Engineer: The target is a DUF4440 domain-containing protein from Euryarchaeota, possibly a single domain of it: MTLPGTPGPLATVLLAHEKARARAWKEKNTRALDVLLAPDFVEINALGRFSKKEVLKTLLPSLTLHEFIISDPRMVVASPDAAVLIYQCIEDITLKGQRIFGTFHVAAHYAKRENKWVLLVWQITPVSC

The starting minibinder is: MSEELREEAEEKARFLLDFLESRAPGGPRRRVKVEFSVRVVSDDGSSEEEEVGEIEVSIRLDDGSPRTFYAPAPDDNEFFVYRLREV

In silico complex, binder last:
């Protein structure tokens, strides 16, 4: 496996999806994000658990993403149609006037539906010091 | 490779280095070379990478810091790769 220096083809596709997700957040591109997220998508973060609707209508408007830099990606393949991309990131955001800037662990759970990979669950947790 | 893309890649490298240094306030000072490249991803997940540049700086850096980073590039089919090594 090529994760430490060169991710394999599926990991590369999922990394590209994660970058597209971050870009959609930076640009507040609701349509791009809607395409990437499964209808039953869930995000889990320090504020709680958010449905796709809550992400698009509540979280996306209130959160400004300034930077999102990924490191140490690992992939767990559950089946030909299900995989989890696990990584650390540097995330710099402003949420309701408060800056949150640090390192985090992410688990991004993807499923292949109608020959496209879509995001089912996105979970982010701060890295303990 | 456009001058604008190279400049953006370098700007992000400096952002990364500033952040890493801020996380190591008591860490040892190290000479670090950062190589940055652009990876272009095809629909099938295959990719090609071209080195764009490098910078060398002296910064505080923890032993446990990651050494390879991936960041969004302006185009959907590209991303930046940063590789840090101590010199």
């Amino acid at each position: 496996m090529t994760l430490p220096g060169t991710p394999g083809p599926l990991a590369t596709v999922l990394l590209a999806h994660e970058k597209a997700r971050a870009r959609a957040w930076k640009e507040k591109n609701t349509r791009a994000l809607d395409v990437l997220l499964a209808p039953d998508f869930v995000e889990i973060n320090a504020l709680g658990r958010f449905s796709k609707k809550e992400v698009l209508k509540t979280l996306l408007p209130s959160l400004t993403l300034h930077e999102f830099i990924i490191s140490d990606p690992r992939m767990v393949v559950a089946s030909p149609d299900a995989a989890v991309l696990i990584y650390q990131c540097i995330e710099d955001i402003t949420l309701k006037g408060q800056r949150i800037f640090g390192t985090f662990h992410v688990a991004a759970h993807y499923a292949k539906r109608e020959n496209k990979w879509v995001l089912l669950v996105w979970q982010i947790t701060p890295v303990s010091c | 490779m456009s001058e604008e893309l190279r400049e953006e890649a370098e700007e992000k490298a400096r952002f990364l280095l500033d952040f890493l240094e801020s996380r190591a306030p008591g860490g040892p000072r190290r000479r670090v070379k950062v190589e940055f490249s652009v990876r272009v991803v095809s629909d099938d997940g295959s990719s090609e990478e071209e080195e764009v540049g490098e910078i060398e700086v002296s910064i505080r850096l923890d032993d446990g810091s990651p050494r390879t980073f991936y960041a969004p590039a302006p185009d959907d089919n590209e991303f930046f790769v940063y590789r840090l090594r101590e010199v």

Analyst: Every structure and binding outcome here is computed, and nothing has been measured.

Engineer: With P66R in the binder, is binding tightened or loosened?

Analyst: Greatly loosened, by prediction. The binder's loop residue Pro66 rests against the target's Ser71, and with arginine no reliable bound arrangement emerges. Proline restricts the backbone, so it may be holding this loop in shape.

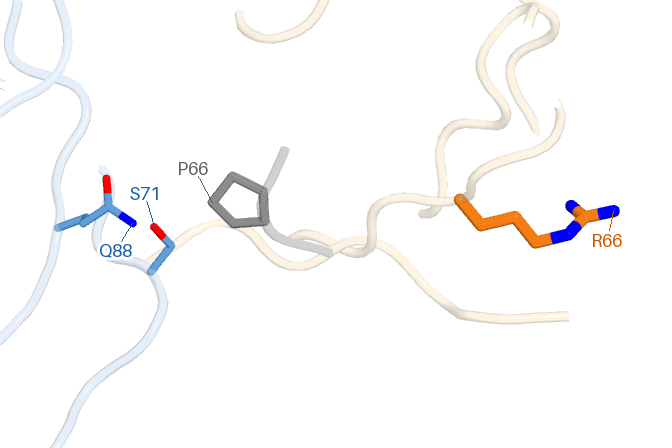
P66R overlaid on the earlier pose near the target's Ser71 and Gln88, with the old side chain gray, the new one orange and target residues blue. Throughout, dashed lines are the polar contacts of just the one model drawn; the text follows the consensus of the predictions, so the two can differ.

Engineer: Is the F19Y version a better binder than the starting design?

Analyst: Yes, it's predicted to be better, and it becomes the current lead. In the binder's first helix, Phe19 lies against the target's Ile90, Phe101, Gly102 and Thr103. Tyrosine keeps the packing on Ile90, Phe101 and Gly102 and adds hydrogen bonds to Thr103's backbone and side chain. The hydroxyl probably helps by finding polar partners at the edge of a hydrophobic patch.

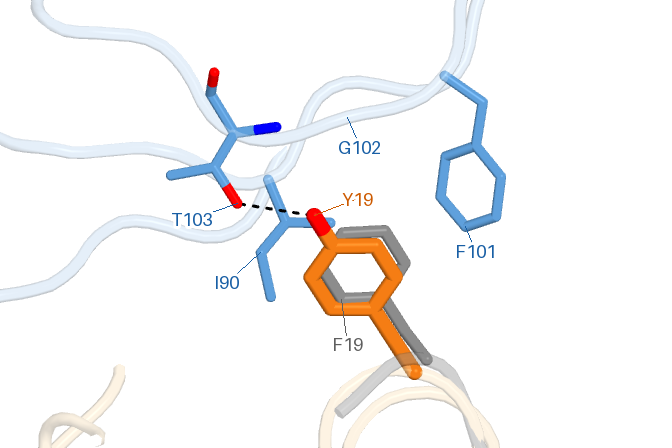
F19Y beside the target's Ile90, Phe101, Gly102 and Thr103.

Engineer: Is the P74D variant stronger or weaker than the current lead?

Analyst: Much weaker, as modelled. The backbone of the binder's loop residue Pro74 hydrogen-bonds to the target's Arg23. Aspartate could in principle pair with that arginine, yet the variant has no dependable placement. The loop may need proline's stiffness to present its backbone.

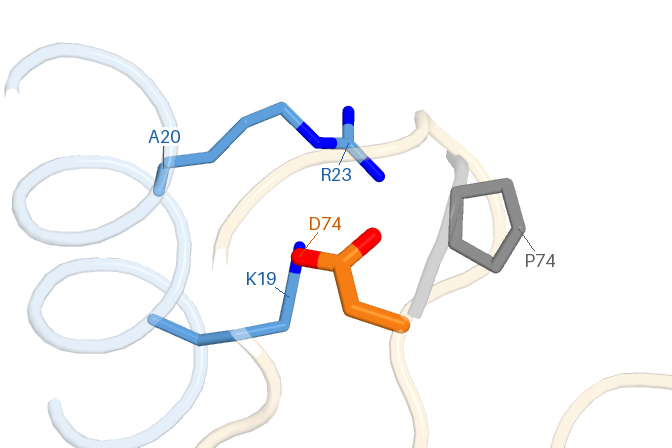
P74D overlaid on the earlier pose near the target's Lys19, Ala20 and Arg23.

Engineer: What's the verdict on P74W with F79K: a help, a hindrance or neither?

Analyst: A large predicted hindrance, with no convincing complex. Besides replacing that proline again, this removes Phe79, which reaches from the binder's fourth strand to the target helix at Thr12, Leu15, Ala16 and Lys19. Lysine would put a charge on a largely nonpolar surface, though either change could be responsible.

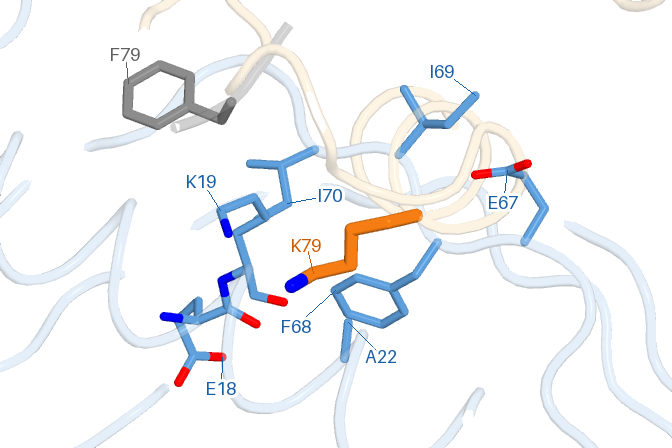
F79K overlaid on the earlier pose, with target residues including Lys19, Ala22 and Ile69.

Engineer: If P66E and F79E went in, would the complex be more or less stable?

Analyst: Far less stable, the prediction says, and the binder's position becomes uncertain. Glutamates replace the proline beside the target's Ser71 and the ring against its helix. A negative charge might seem to suit the target's Lys19, but it doesn't rescue this pair.

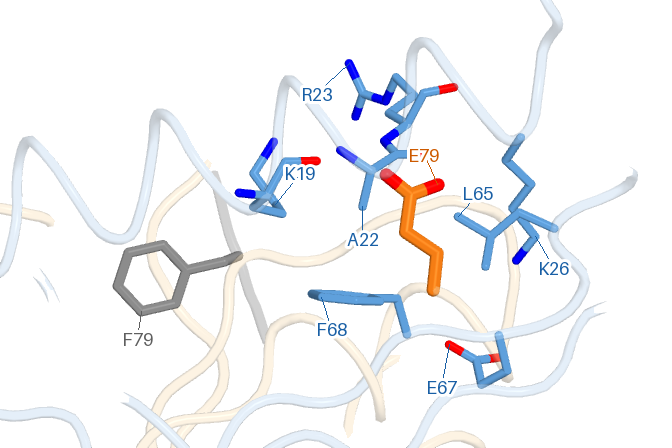
F79E overlaid on the earlier pose, with target residues including Lys19, Arg23 and Lys26.

Engineer: Do A73G and R83L tighten binding or loosen it?

Analyst: They loosen it sharply in the model, leaving no trustworthy docking. The binder's Ala73, in a loop, only grazes the target's Arg23, and its Arg83, in the fourth strand, has no lasting contact. The contacts don't explain this, though glycine might make the loop too flexible.

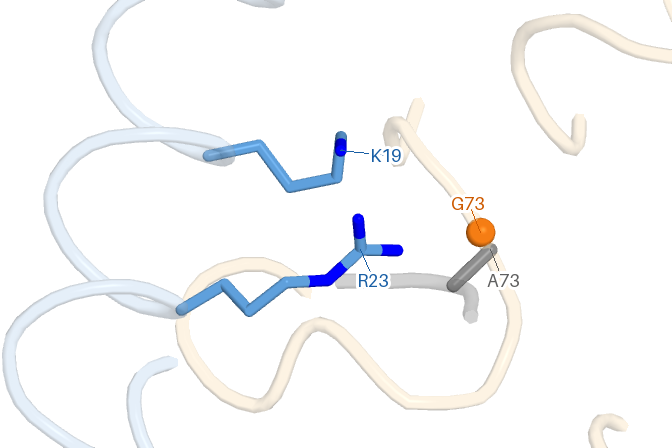
A73G overlaid on the earlier pose near the target's Lys19 and Arg23.

Engineer: Does E78D with R83V make a better binder than the current lead?

Analyst: No, a poorer one is predicted. Neither fourth-strand residue touches the target consistently in the current lead. Valine stays clear too, while Asp78 gains a backbone hydrogen bond to the target's Lys19. The decline has no evident cause in these contacts, and an added bond is no guarantee of improvement.

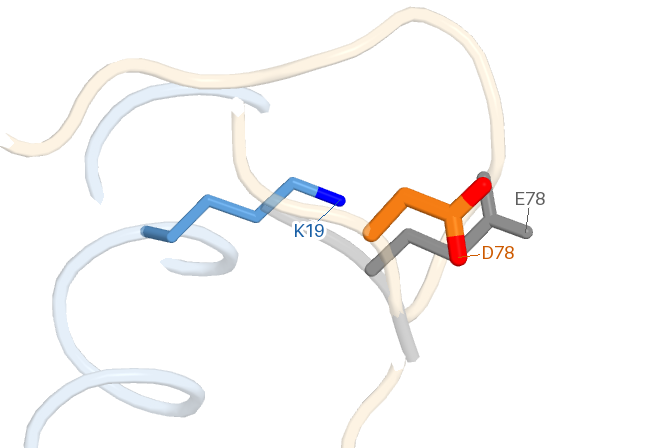
E78D beside the target's Lys19.

Engineer: Which describes A71G, a stronger binder or a weaker one?

Analyst: A much weaker one, by prediction. Ala71, in the binder's third strand, sets its methyl group against the target's Ile69, and with glycine no clear binding mode appears. In this version of the binder, the small contact or alanine's firmer backbone may be needed.

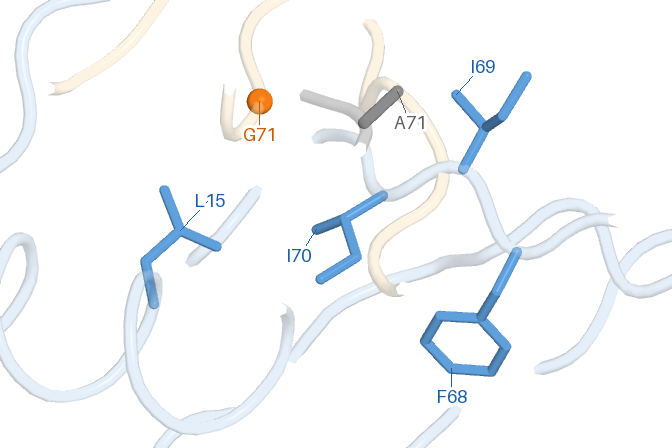
A71G overlaid on the earlier pose near the target's Leu15, Phe68, Ile69 and Ile70.

Engineer: Is F69G a help or a hindrance?

Analyst: A major hindrance, as computed. Phe69, also in the binder's third strand, covers the target's Ile69 and Ser71. Glycine offers nothing to pack and is poor at forming strands, which could be why the variant finds no settled position.

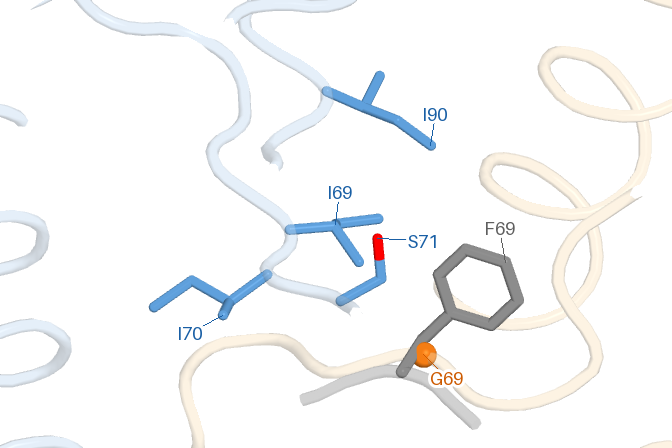
F69G overlaid on the earlier pose near the target's Ile69, Ile70, Ser71 and Ile90.

Engineer: Would F15K make the complex more or less stable?

Analyst: Much less stable, according to the model. Phe15, in the binder's first helix, packs against the target's Glu67, Ile69 and Phe101. Lysine holds no steady contact, even with Glu67 available, and the binder's Tyr70 also loses touch with the target's Leu15. The site seems to prefer a broad nonpolar face to a charge.

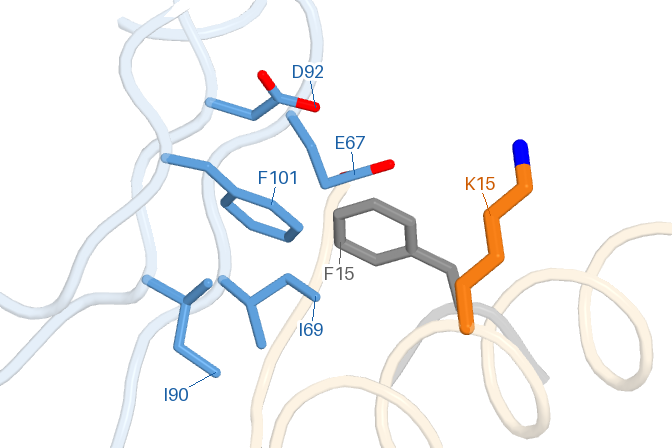
F15K with the target's Glu67, Ile69, Ile90, Asp92 and Phe101.

Engineer: With F15I and E78H, is binding tightened or loosened?

Analyst: Considerably loosened, the prediction suggests. The binder's Ile15 keeps none of the ring's contacts, and His78, like the glutamate, makes no lasting ones. Its Leu16 now reaches the target's Ile69, without making up the loss. Hydrophobicity alone may be insufficient at position 15, although the histidine could contribute to the drop.

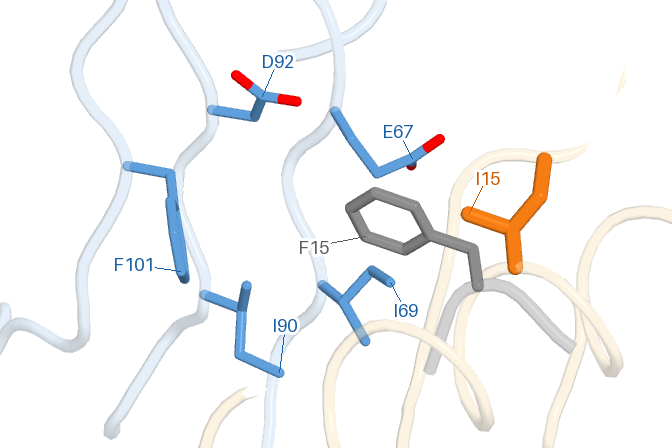
F15I with the target's Glu67, Ile69, Ile90, Asp92 and Phe101.

Engineer: Does the version with Y19N and D76I beat the current lead?

Analyst: No, it's predicted to be far poorer. The binder's Asn19 still touches the target's Ile90 and Phe101, but loses Gly102 and the hydrogen bonds to Thr103, probably for lack of reach. In the loop, Asp76 gives up its salt bridge to the target's Arg23. Ile76 instead packs on the target's Ala20 and bonds through its backbone to Lys19, and the binder's Leu16 again meets Ile69. Those gains apparently don't cover the combined losses.

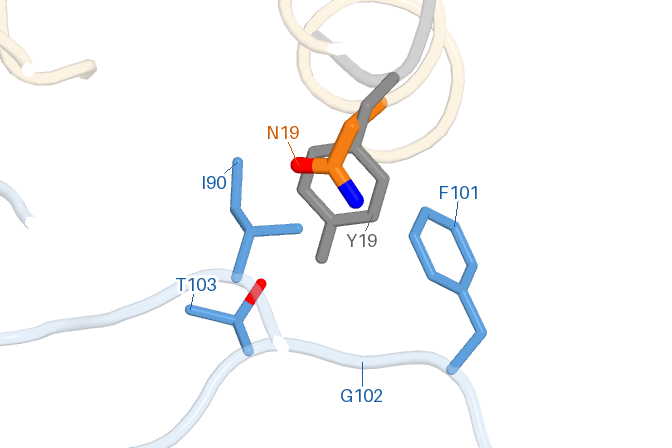
Y19N beside the target's Ile90, Phe101, Gly102 and Thr103.

Engineer: Is the variant with F69H and Y70V stronger or weaker?

Analyst: Far weaker in the prediction, and its placement is unreliable. The binder's Tyr70 pairs backbone to backbone with the target's Ile70 and packs against Leu15, Ile70 and Pro73. Valine could keep the pairing but would cover less surface, while histidine is more polar than the phenylalanine lying on the target's Ile69. Either could unseat this strand.

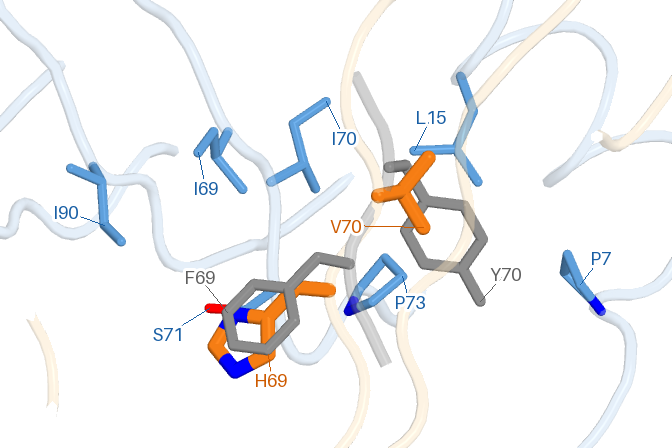
Y70V and F69H with target residues including Leu15, Ile69, Ile70 and Pro73.

Engineer: What's your verdict on D76L with F79N?

Analyst: A severe predicted hindrance, with no well-defined complex. Leucine cannot form the salt bridge to the target's Arg23, and asparagine is a small, polar substitute for the ring on the target's Leu15 and Ala16. Both are plausible costs, and this round can't separate them.

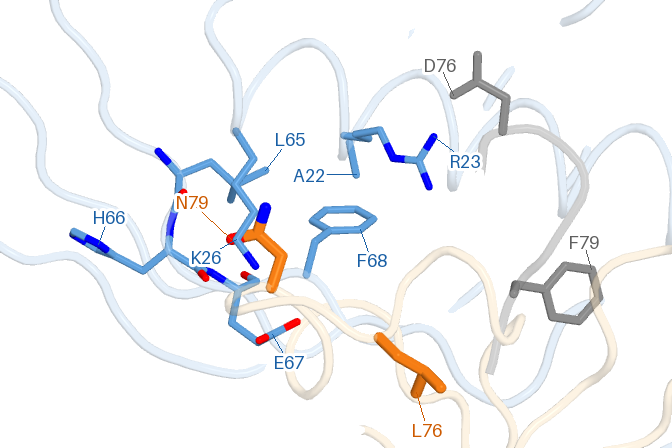
F79N and D76L overlaid on the earlier pose, with target residues including Ala22, Arg23 and Lys26.

Engineer: If P66A went in, would the complex gain or lose stability?

Analyst: It's expected to lose a great deal, with the docking again uncertain. Alanine is small and neutral, so bulk or charge beside the target's Ser71 can't explain every setback at this position. That points toward proline's hold on the binder's loop.

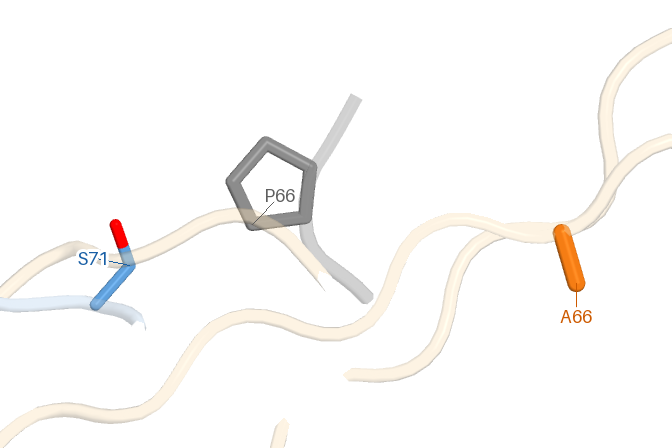
P66A overlaid on the earlier pose beside the target's Ser71.

Engineer: Do P72I and E78Q tighten or loosen binding?

Analyst: They tighten it greatly, by prediction, and both go into the current lead. The binder's loop residue Pro72 touches only the target's Lys19, whereas isoleucine extends along that helix to Ala22 and Arg23. Lysine and arginine have hydrocarbon stems that a nonpolar side chain can lie against. Gln78, like the glutamate, has no steady contact in this round, so the wider packing is the likelier cause, though it isn't isolated.

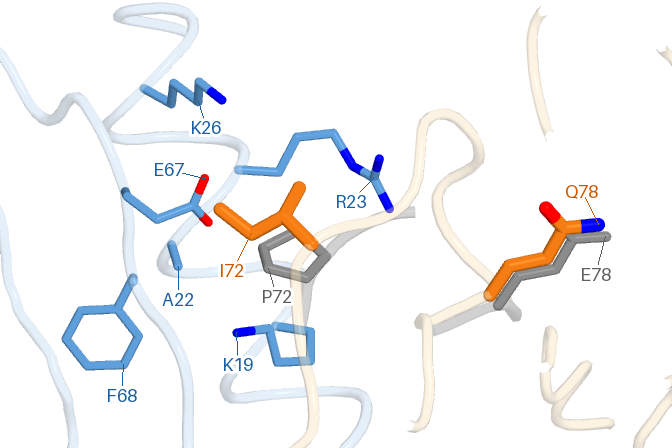
P72I and E78Q with target residues including Lys19, Ala22, Arg23 and Lys26.

Engineer: Is the version with R39L and F79L a better binder than the current lead?

Analyst: Yes, it's modelled as better, and both changes carry forward. Leu79 preserves the phenylalanine's packing on the target's Leu15, Ala16 and Lys19, so a ring appears unnecessary there. Arg39, in the binder's first strand, only brushes the target's Thr6, Pro7 and Thr12, and leucine makes no regular contact. Meanwhile the binder's Lys12 and Leu16 gain packing on the target's Glu67 and Ile69, respectively. The binder may seat better overall, but neither change can take sole credit.

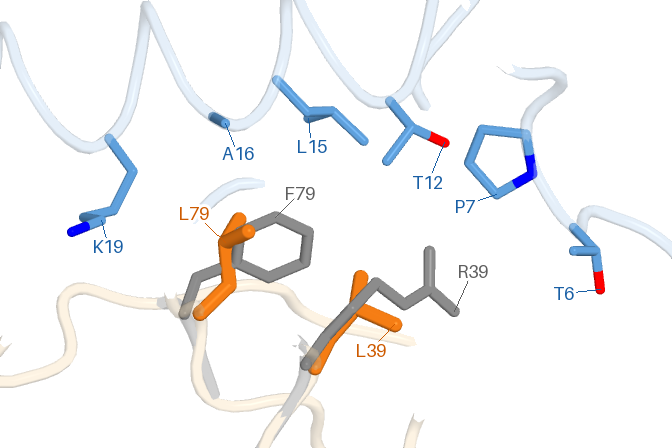
F79L and R39L with the target's Thr6, Pro7, Thr12, Leu15, Ala16 and Lys19.

Engineer: With G64P and A71G together, is the binder stronger or weaker?

Analyst: Neither; predicted binding is about equal, so the current lead stays. The binder's loop position 64 stays off the target with either residue. Gly71 loses the packing on the target's Ile69 and only skims Lys19 and Phe68. At the target's Ser71, a hydrogen bond from the binder's Arg67 replaces the Pro66 contact. A71G alone was very costly earlier, so the new proline or the changes adopted since may cushion it.

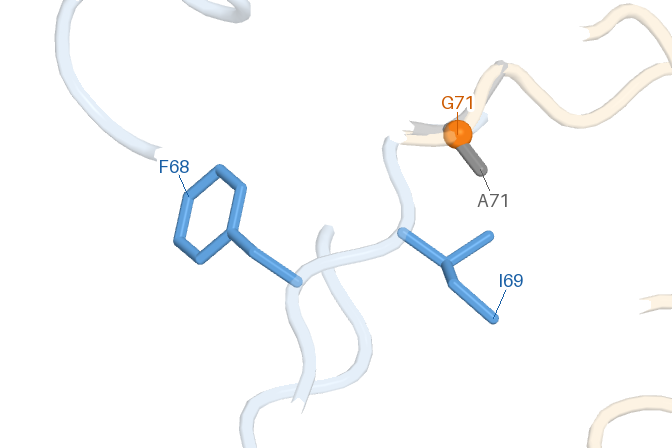
A71G beside the target's Phe68 and Ile69.

Engineer: Is I72Y a help, a hindrance or neither?

Analyst: A large hindrance, as predicted. Tyrosine keeps the target's Lys19 and Arg23, trades Ala22 for Lys26 and hydrogen-bonds to the backbone of the target's His66. The binder's Lys12 also moves away from the like charge of Lys26. However, the binder's Ala71 loses the target's Ile69, and its Asp75 loses a backbone hydrogen bond to Lys19. The larger ring may push the neighboring residues out of position.

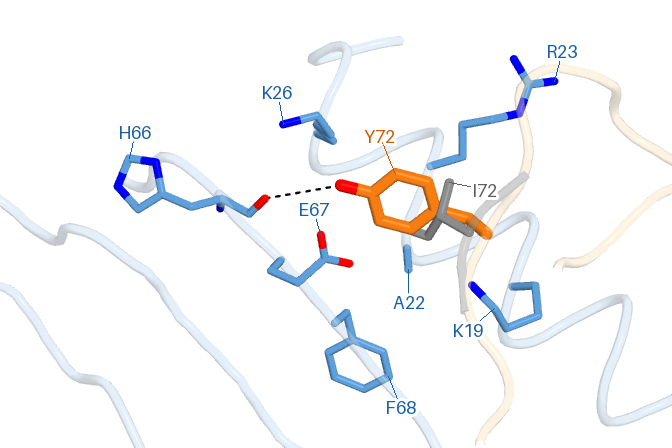
I72Y with target residues including Lys19, Ala22, Arg23, Lys26 and His66.

Engineer: Which design is best overall?

Analyst: The one carrying F19Y, R39L, P72I, E78Q and F79L, which has a confidently modelled interface and is predicted to bind far better than the start: MSEELREEAEEKARFLLDYLESRAPGGPRRRVKVEFSVLVVSDDGSSEEEEVGEIEVSIRLDDGSPRTFYAIAPDDNQLFVYRLREV

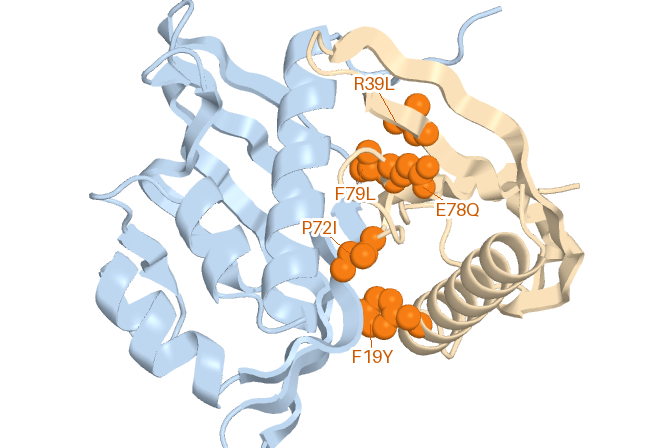
The final complex, with the target pale blue, the binder pale orange and the side chains that differ from the start as orange spheres.

Engineer: What does this target want from a binder?

Analyst: The predictions favor aromatic side chains over the target's strands: the binder's Phe15 against Ile69 and Phe101, and its Tyr19 against Ile90 and Phe101, with the hydroxyl reaching Thr103. They also favor keeping the binder's Phe69 and Tyr70, in the strand that pairs with the target's Ile70, with alanine the safer choice at position 71.

Along the target's helix, they favor medium-sized nonpolar residues, with the binder's Ile72 on Lys19, Ala22 and Arg23 and its Leu79 on Leu15, Ala16 and Lys19. The binder's Asp76 supplies an opposite charge for Arg23. The evidence for these, and for Tyr70, rests largely on paired changes.

They disfavor replacing the binder's Pro66 or Pro74, stripping the rings from positions 15, 19 and 69, placing polar or charged residues at 79, and putting a bulky tyrosine at 72. A new hydrogen bond looks most useful when the surrounding packing stays intact.